Target, a type II toxin-antitoxin system VapC family toxin from an unclassified Brevundimonas: MSFYFDASALLALLLNEPSAEYVERFMRRHDQTISVSTLCLAECSAAISGLVRMGRRSEAEVTTLLQRLDDWIDIFGDRVAILDTDVEDACGLVRRLDLKLRTPDAIHIAAARRLNARLITLDHPMAQAASLLNLDCINPADTAGEMKD

Starting antibody Fv, numbered sequentially along each chain: VH: EVQLQESGPSLVKPSQTLSLTCSVTGDTLLSGYMSWIRKFPGNKLEYMGYIFLRGLRFYHPSLKSRISITRDTSKNQHYLQLSSVTTEDTATYYCANLALSYWGEGTLVTVSA VL: DIVLTQSPATLSVTPGDSVSLSCRASQSVKDKLHWYQQKSHESPRLLIKYASTRESGIPSRFSGSGSGTDFTLSINSVETEDFGMYFCQQTHNRTFTFGGGTKLEIK

A model of the two together, with the target as the first chain:
Amino acid sequence: MSFYFDASALLALLLNEPSAEYVERFMRRHDQTISVSTLCLAECSAAISGLVRMGRRSEAEVTTLLQRLDDWIDIFGDRVAILDTDVEDACGLVRRLDLKLRTPDAIHIAAARRLNARLITLDHPMAQAASLLNLDCINPADTAGEMKD
Amino acid sequence: EVQLQESGPSLVKPSQTLSLTCSVTGDTLLSGYMSWIRKFPGNKLEYMGYIFLRGLRFYHPSLKSRISITRDTSKNQHYLQLSSVTTEDTATYYCANLALSYWGEGTLVTVSA
Amino acid sequence: DIVLTQSPATLSVTPGDSVSLSCRASQSVKDKLHWYQQKSHESPRLLIKYASTRESGIPSRFSGSGSGTDFTLSINSVETEDFGMYFCQQTHNRTFTFGGGTKLEIK
């Protein structure tokens, strides 16, 4: 069974956020393939590019971070497509008021479910929605005390 | 432009610790994940290990008991230590980024009495 | 460990010939296979990533193909600067491995 990273998990690594330690420890303990969707790539690209507009990073730094994103996916990731059926399933998911899902989150859940992959996310609302759907989901930060290494 | 340069002794005696430095110039964000590779006589390459952005390390299982990869981000330097060396550790040692798109020039280390 | 077997070990050709170098994996590596060139007294140079994507600055006479377990590096019309060692490398699992190499030499 493969893993499916959402943008929160990947951005933590790329931006070297404190939570990145939990994601890197997860990667060291598990040698399964990591699926990265085209939606995740787009979300990470937008977040990194936006750092210039917000005045948090220079254009040169953002160029380097985008290269880091590409390099990471090339080495650790397995690029996967988002299908029309994922978006259609996401429509149904966002209509479930108990899930409180935004569209990108619902598409990630639909894609992970189609791929029979374990969803890896640092986003608590997404992890909670996945639990309600009985989708296999791990938040590396929530399981840090239960994980060896 | 990113440039990588290995430095350290060219001759090490058996049982000693081999210590090498990789100096990174140019864009230090590209050095977040750094790798060490060696090439043996006879043209065999071995991927020794790499260091993660947060400092966690992955080592080739055959080297795990003898290898240490560390870094000093304030100096833009990465370090390789290989303990208890034998003549079989004679090789050209390279540092590189994770994607292996930037390589150092390599440094030959000979292990002999 | 995933074993990469490169063949032939040595390939002798005349400049202008077109050649193919083989890399076979002991298990599927999907498209996580990369090709490197190393000339005498130089560091390795990345040629092809992801089985078929040419690295920036690599001449179009180099191309890669394959997926899963069988991969090929093709060089159309070999030039004199192409002689040297060629290695494949996999990154499908965390224990990255290289093939044993193919030496491309002048006939």

All structures and binding outcomes here are computed predictions, not measurements.

## Candidate 1

Problem: Keep or cut VH G32->N and F52->L with VL R94->K and F96->W?

Solution: Cut; predicted binding is worse than for the starting reference. VL K94 preserves the salt bridge to target D31 but leaves target F76, as does VH Y33. The other substitutions keep similar contacts, so thinner packing around that aromatic ring may contribute.

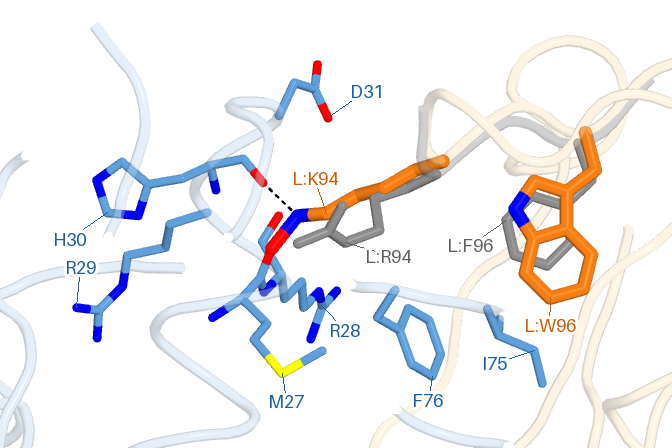
VL R94->K and F96->W near target D31, I75 and F76, with old side chains gray, new ones orange and target residues blue. Here and below, any dashes link polar atoms that lie close in one sampled model; the text goes by what most predictions agree on, which may be fewer bonds.

## Candidate 2

Problem: Are VH L29->D and L30->M likely to harm binding?

Solution: Yes, they are predicted to. VH D29 gains a salt bridge to target R68 but loses leucine's packing on target E61 and its backbone hydrogen bond to R68. VH M30 lets go of target T64. An exposed ion pair may be poor compensation, and the reference stands.

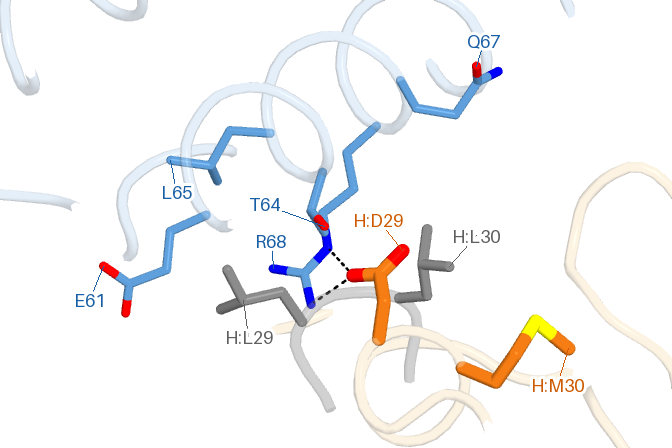
VH L29->D and L30->M beside target E61, T64 and R68.

## Candidate 3

Problem: Does the VL H92->N, R94->K variant gain or lose affinity?

Solution: Neither, by prediction, so the reference stays. VL position 92 only grazes the target either way. VL K94 exchanges arginine's contacts with target D31 and F76 for a backbone hydrogen bond to target H30, suggesting that this salt bridge is dispensable.

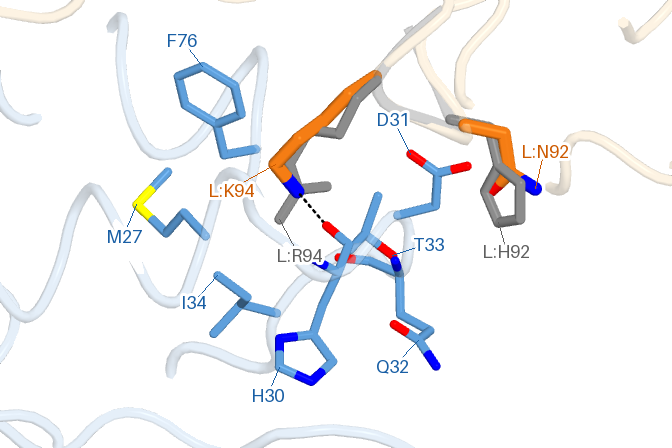
VL H92->N and R94->K near target H30, D31, T33 and F76.

## Candidate 4

Problem: Is binding better after VH L30->A, R54->K, L56->F and R57->T?

Solution: Better, yes, as modelled, and this becomes the reference. VH K54 retains arginine's hydrogen bonds and adds one to the target E17 backbone, plus packing on target N16 and P18. VH F56 extends leucine's coverage of target E24 and R25 to E21 and R28; a broad ring suits the aliphatic stems of these charged helix residues.

VH A30 gives up target T64, and VH position 57 stays peripheral. The added packing plausibly helps, though no substitution is tested alone.

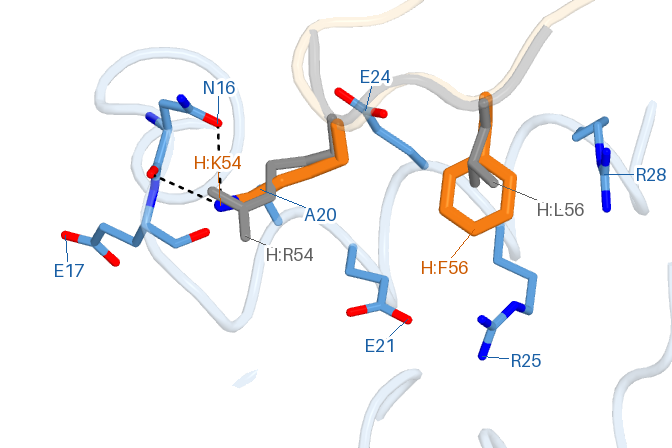
VH R54->K and L56->F against target N16, E17, E21, E24, R25 and R28.

## Candidate 5

Problem: Would VH G32->E with L53->D be a gain or a loss?

Solution: A large predicted loss, and both are dropped. Each acid forms a salt bridge with target R68, but VH position 53 loses its packing on target N16 and its backbone bond to target E24. Neighboring VH F52 and K54 also shed contacts. Drawing two carboxylates toward one arginine may unsettle CDR-H2.

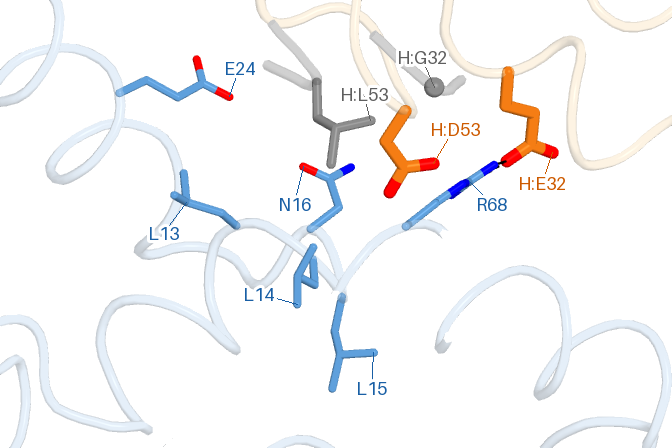
VH G32->E and L53->D near target N16, E24 and R68.

## Candidate 6

Problem: Do VL K30->R and H34->D affect binding?

Solution: They do not appear to in the prediction, leaving the reference unchanged. Arginine maintains lysine's salt bridge to target D78, while VL D34 loses histidine's marginal contact with target D74 and I75. A few contacts elsewhere lapse without evident cost.

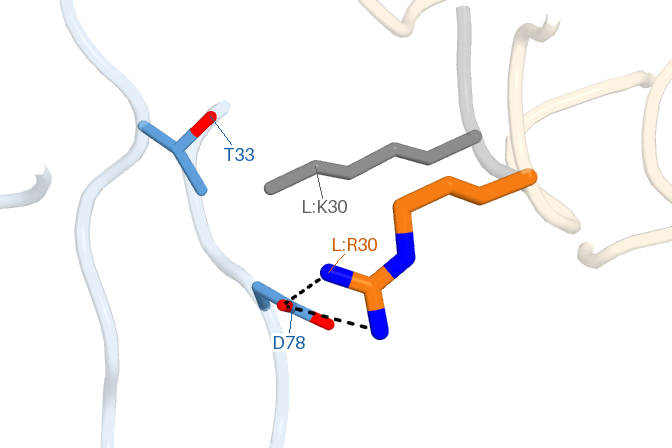
VL K30->R with target T33 and D78.

## Candidate 7

Problem: What is the call on VH D27->Q, F52->N and L53->K with VL K30->R?

Solution: Cut; predicted binding is far worse. The complex cannot be placed reliably, so new contacts are unknown. In the reference, VH F52 lies against target E24, M27 and F76, and VH L53 against target N16. Making both polar could undermine that packing, but blame cannot be assigned.

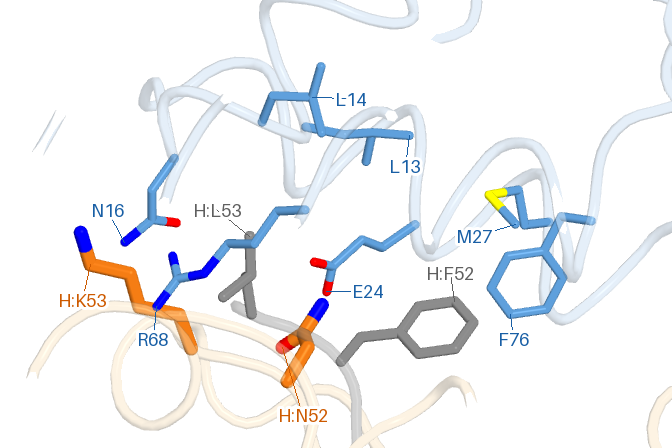
VH F52->N and L53->K, overlaid on the reference pose, near target N16, E24, M27 and F76.

## Candidate 8

Problem: Are VL K30->R and D31->K likely to be harmful?

Solution: No, they are predicted to help, and both enter the reference. VL R30 keeps the salt bridge to target D78 and adds packing there. VL D31 sat close to that same acid, whereas K31 makes no lasting contact. VL K32 also gains contacts along target I75 to G77.

Since K30->R brought no gain alongside H34->D, relief of charge repulsion is the likelier explanation.

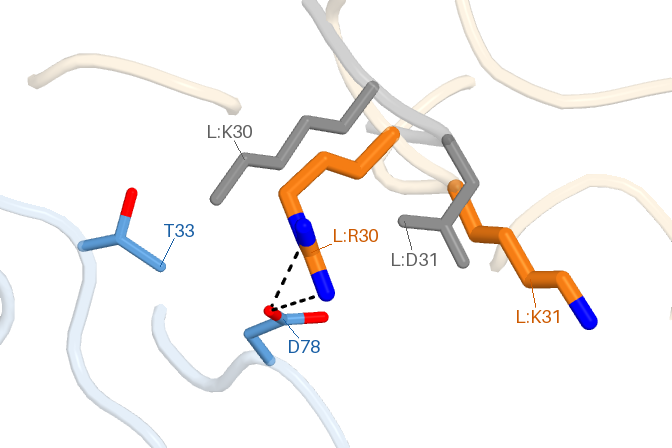
VL K30->R and D31->K near target T33 and D78.

## Candidate 9

Problem: Does the VH S31->V, S101->T variant lose or gain affinity?

Solution: It gains predicted affinity and is the new reference. The serines only brush target R68 and D71, respectively, and neither replacement holds a contact, so direct interactions do not explain this. Elsewhere, VH D27 hydrogen bonds to target T64 and VL K49 gains a salt bridge to target D71. The beta-branched side chains might help by shaping their loops.

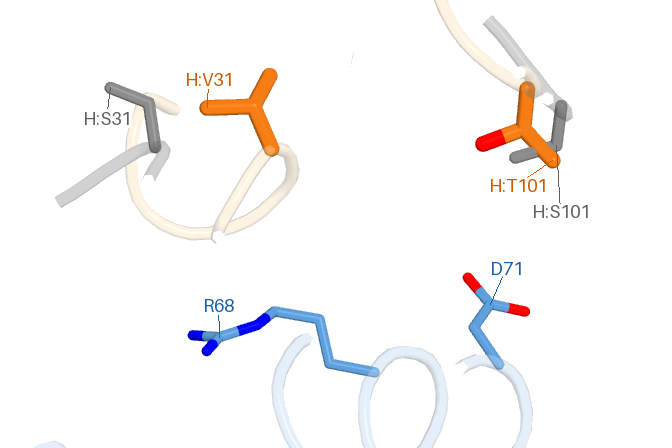
VH S31->V and S101->T near target R68 and D71.

## Candidate 10

Problem: Is binding better after VH D27->Q and G55->R?

Solution: No, it is computed to be much worse, and the reference holds. VH Q27 rests on target T64 without aspartate's hydrogen bond. VH R55 puts positive charge near target R25, while VH F52 slips off target M27 and F76. Repulsion, or losing a flexible glycine, may distort CDR-H2.

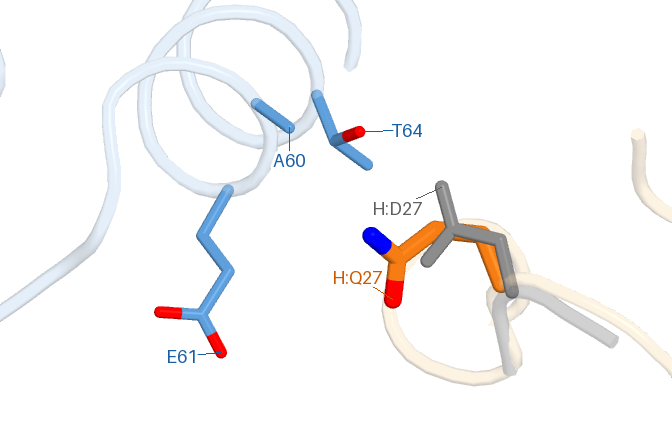
VH D27->Q beside target A60, E61 and T64.

## Candidate 11

Problem: Would VL N93->R with R94->L be a gain or a loss?

Solution: Neither is predicted, so the pair is not adopted. VL R93 packs on target D31, which asparagine only skimmed. VL L94 loses hydrogen bonds to the target M27 and H30 backbone but adds packing on target R28 and F76, while VH F58 loses its contacts. These exchanges seem to balance.

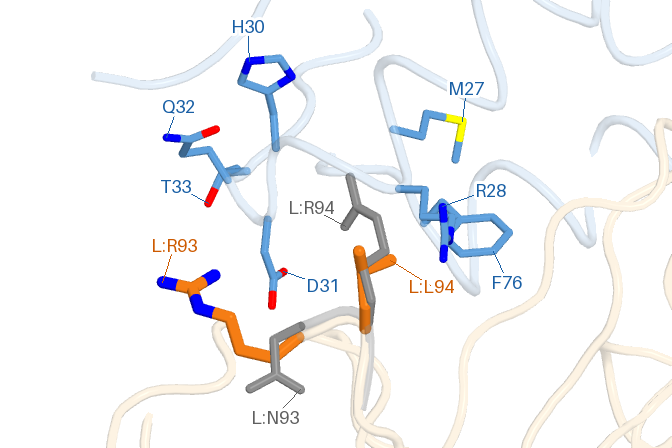
VL N93->R and R94->L near target R28, H30, D31 and F76.

## Candidate 12

Problem: Do VH F56->Y and F58->Y with VL K49->E and Y50->W affect binding?

Solution: They seem to: modelled binding weakens sharply, and none is kept. All four positions disengage. The VH rings leave the target helix spanning E21 to R28, and VL position 50 leaves target D74 and R79. VL E49 replaces a lysine that bridged target D71 and D74, making charge reversal a natural, though unproven, suspect.

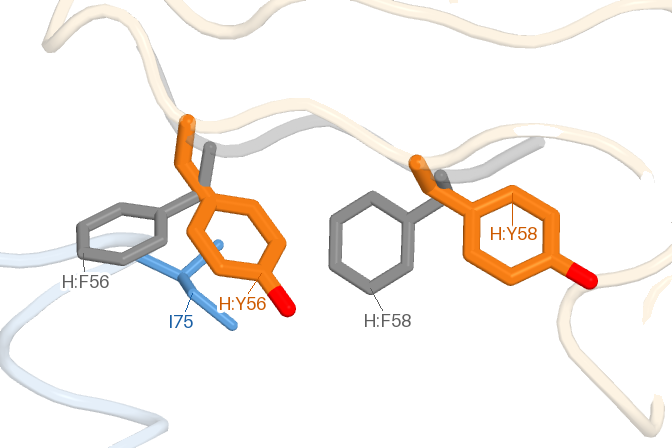
VH F56->Y and F58->Y near target I75, with the old binder overlaid on the new pose.

## Candidate 13

Problem: Should VH Y50->K, L53->K, F58->R and A99->S be kept?

Solution: Cut them; predicted binding worsens. VH K50 packs on target F76, K53 preserves leucine's contacts, and S99 adds a hydrogen bond to target D71. VH R58 trades packing on target M27 for polar bonds to target R28 and D31. However, VH F52 leaves target F76 and VH K54 loosens from target N16. Burying new charges may cost more than the bonds repay.

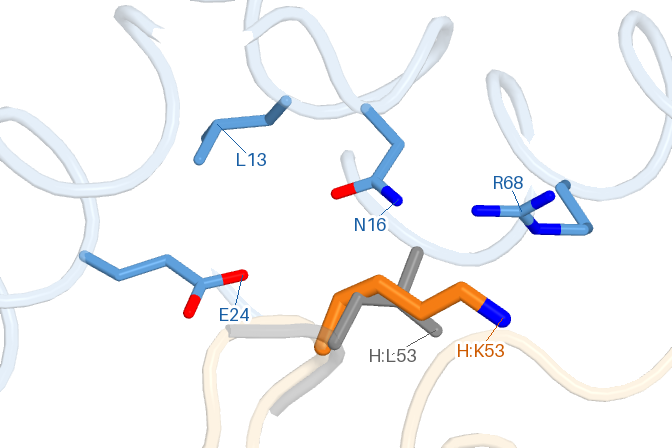
VH L53->K among target L13, N16, E24 and R68.

## Candidate 14

Problem: Are VH L29->R, G32->E, F58->P and L98->Y likely to harm binding?

Solution: Yes, severely by prediction, so the reference remains. The pose shifts, with VH R29 leaving target E61, T64 and L65, and VH P58 leaving target M27 and R28. VH Y98 gives up target F76 and reaches target D71. VH E32 again pairs with target R68, apparently too little to offset the lost packing.

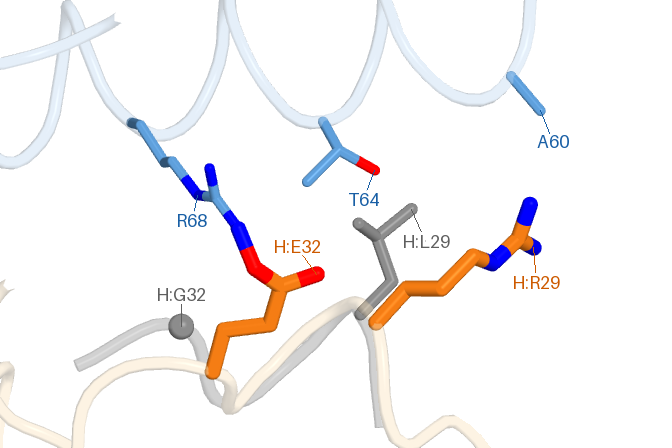
VH L29->R and G32->E near target A60, T64 and R68, with the old binder overlaid on the new pose.

## What the predictions favor

Candidate 9 is the best overall, with far better predicted binding than the start. It carries VH L30->A, S31->V, R54->K, L56->F, R57->T and S101->T, plus VL K30->R and D31->K.

Final sequence: VH: EVQLQESGPSLVKPSQTLSLTCSVTGDTLAVGYMSWIRKFPGNKLEYMGYIFLKGFTFYHPSLKSRISITRDTSKNQHYLQLSSVTTEDTATYYCANLALTYWGEGTLVTVSA VL: DIVLTQSPATLSVTPGDSVSLSCRASQSVRKKLHWYQQKSHESPRLLIKYASTRESGIPSRFSGSGSGTDFTLSINSVETEDFGMYFCQQTHNRTFTFGGGTKLEIK

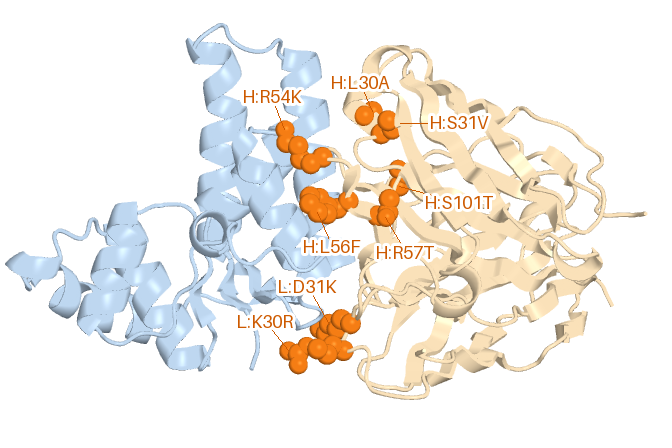
The final complex, with the target pale blue, the binder pale orange and changed side chains as orange spheres.

The predictions favor broad packing by CDR-H2: phenylalanines at VH 52, 56 and 58 across target E21 to R28, with VH L53 and K54 at the target N16 loop. Hydrophobic VH L98 and VL F96 cover target I75 and F76. VH L29 lies along target E61 to L65, and VH D27 hydrogen bonds to T64.

Target D71, D74 and D78 appear to want positive partners, supplied by VL K49 and R30, with no acid at VL 31. VL K32 and Y50 hydrogen bond to the nearby target backbone. VL 94 seems more forgiving.

Because substitutions come in groups, these preferences are inferences. The predictions discourage acids aimed at target R68, positive charge beside target R25, an acid at VL 49, and trading hydrophobic packing for extra salt bridges.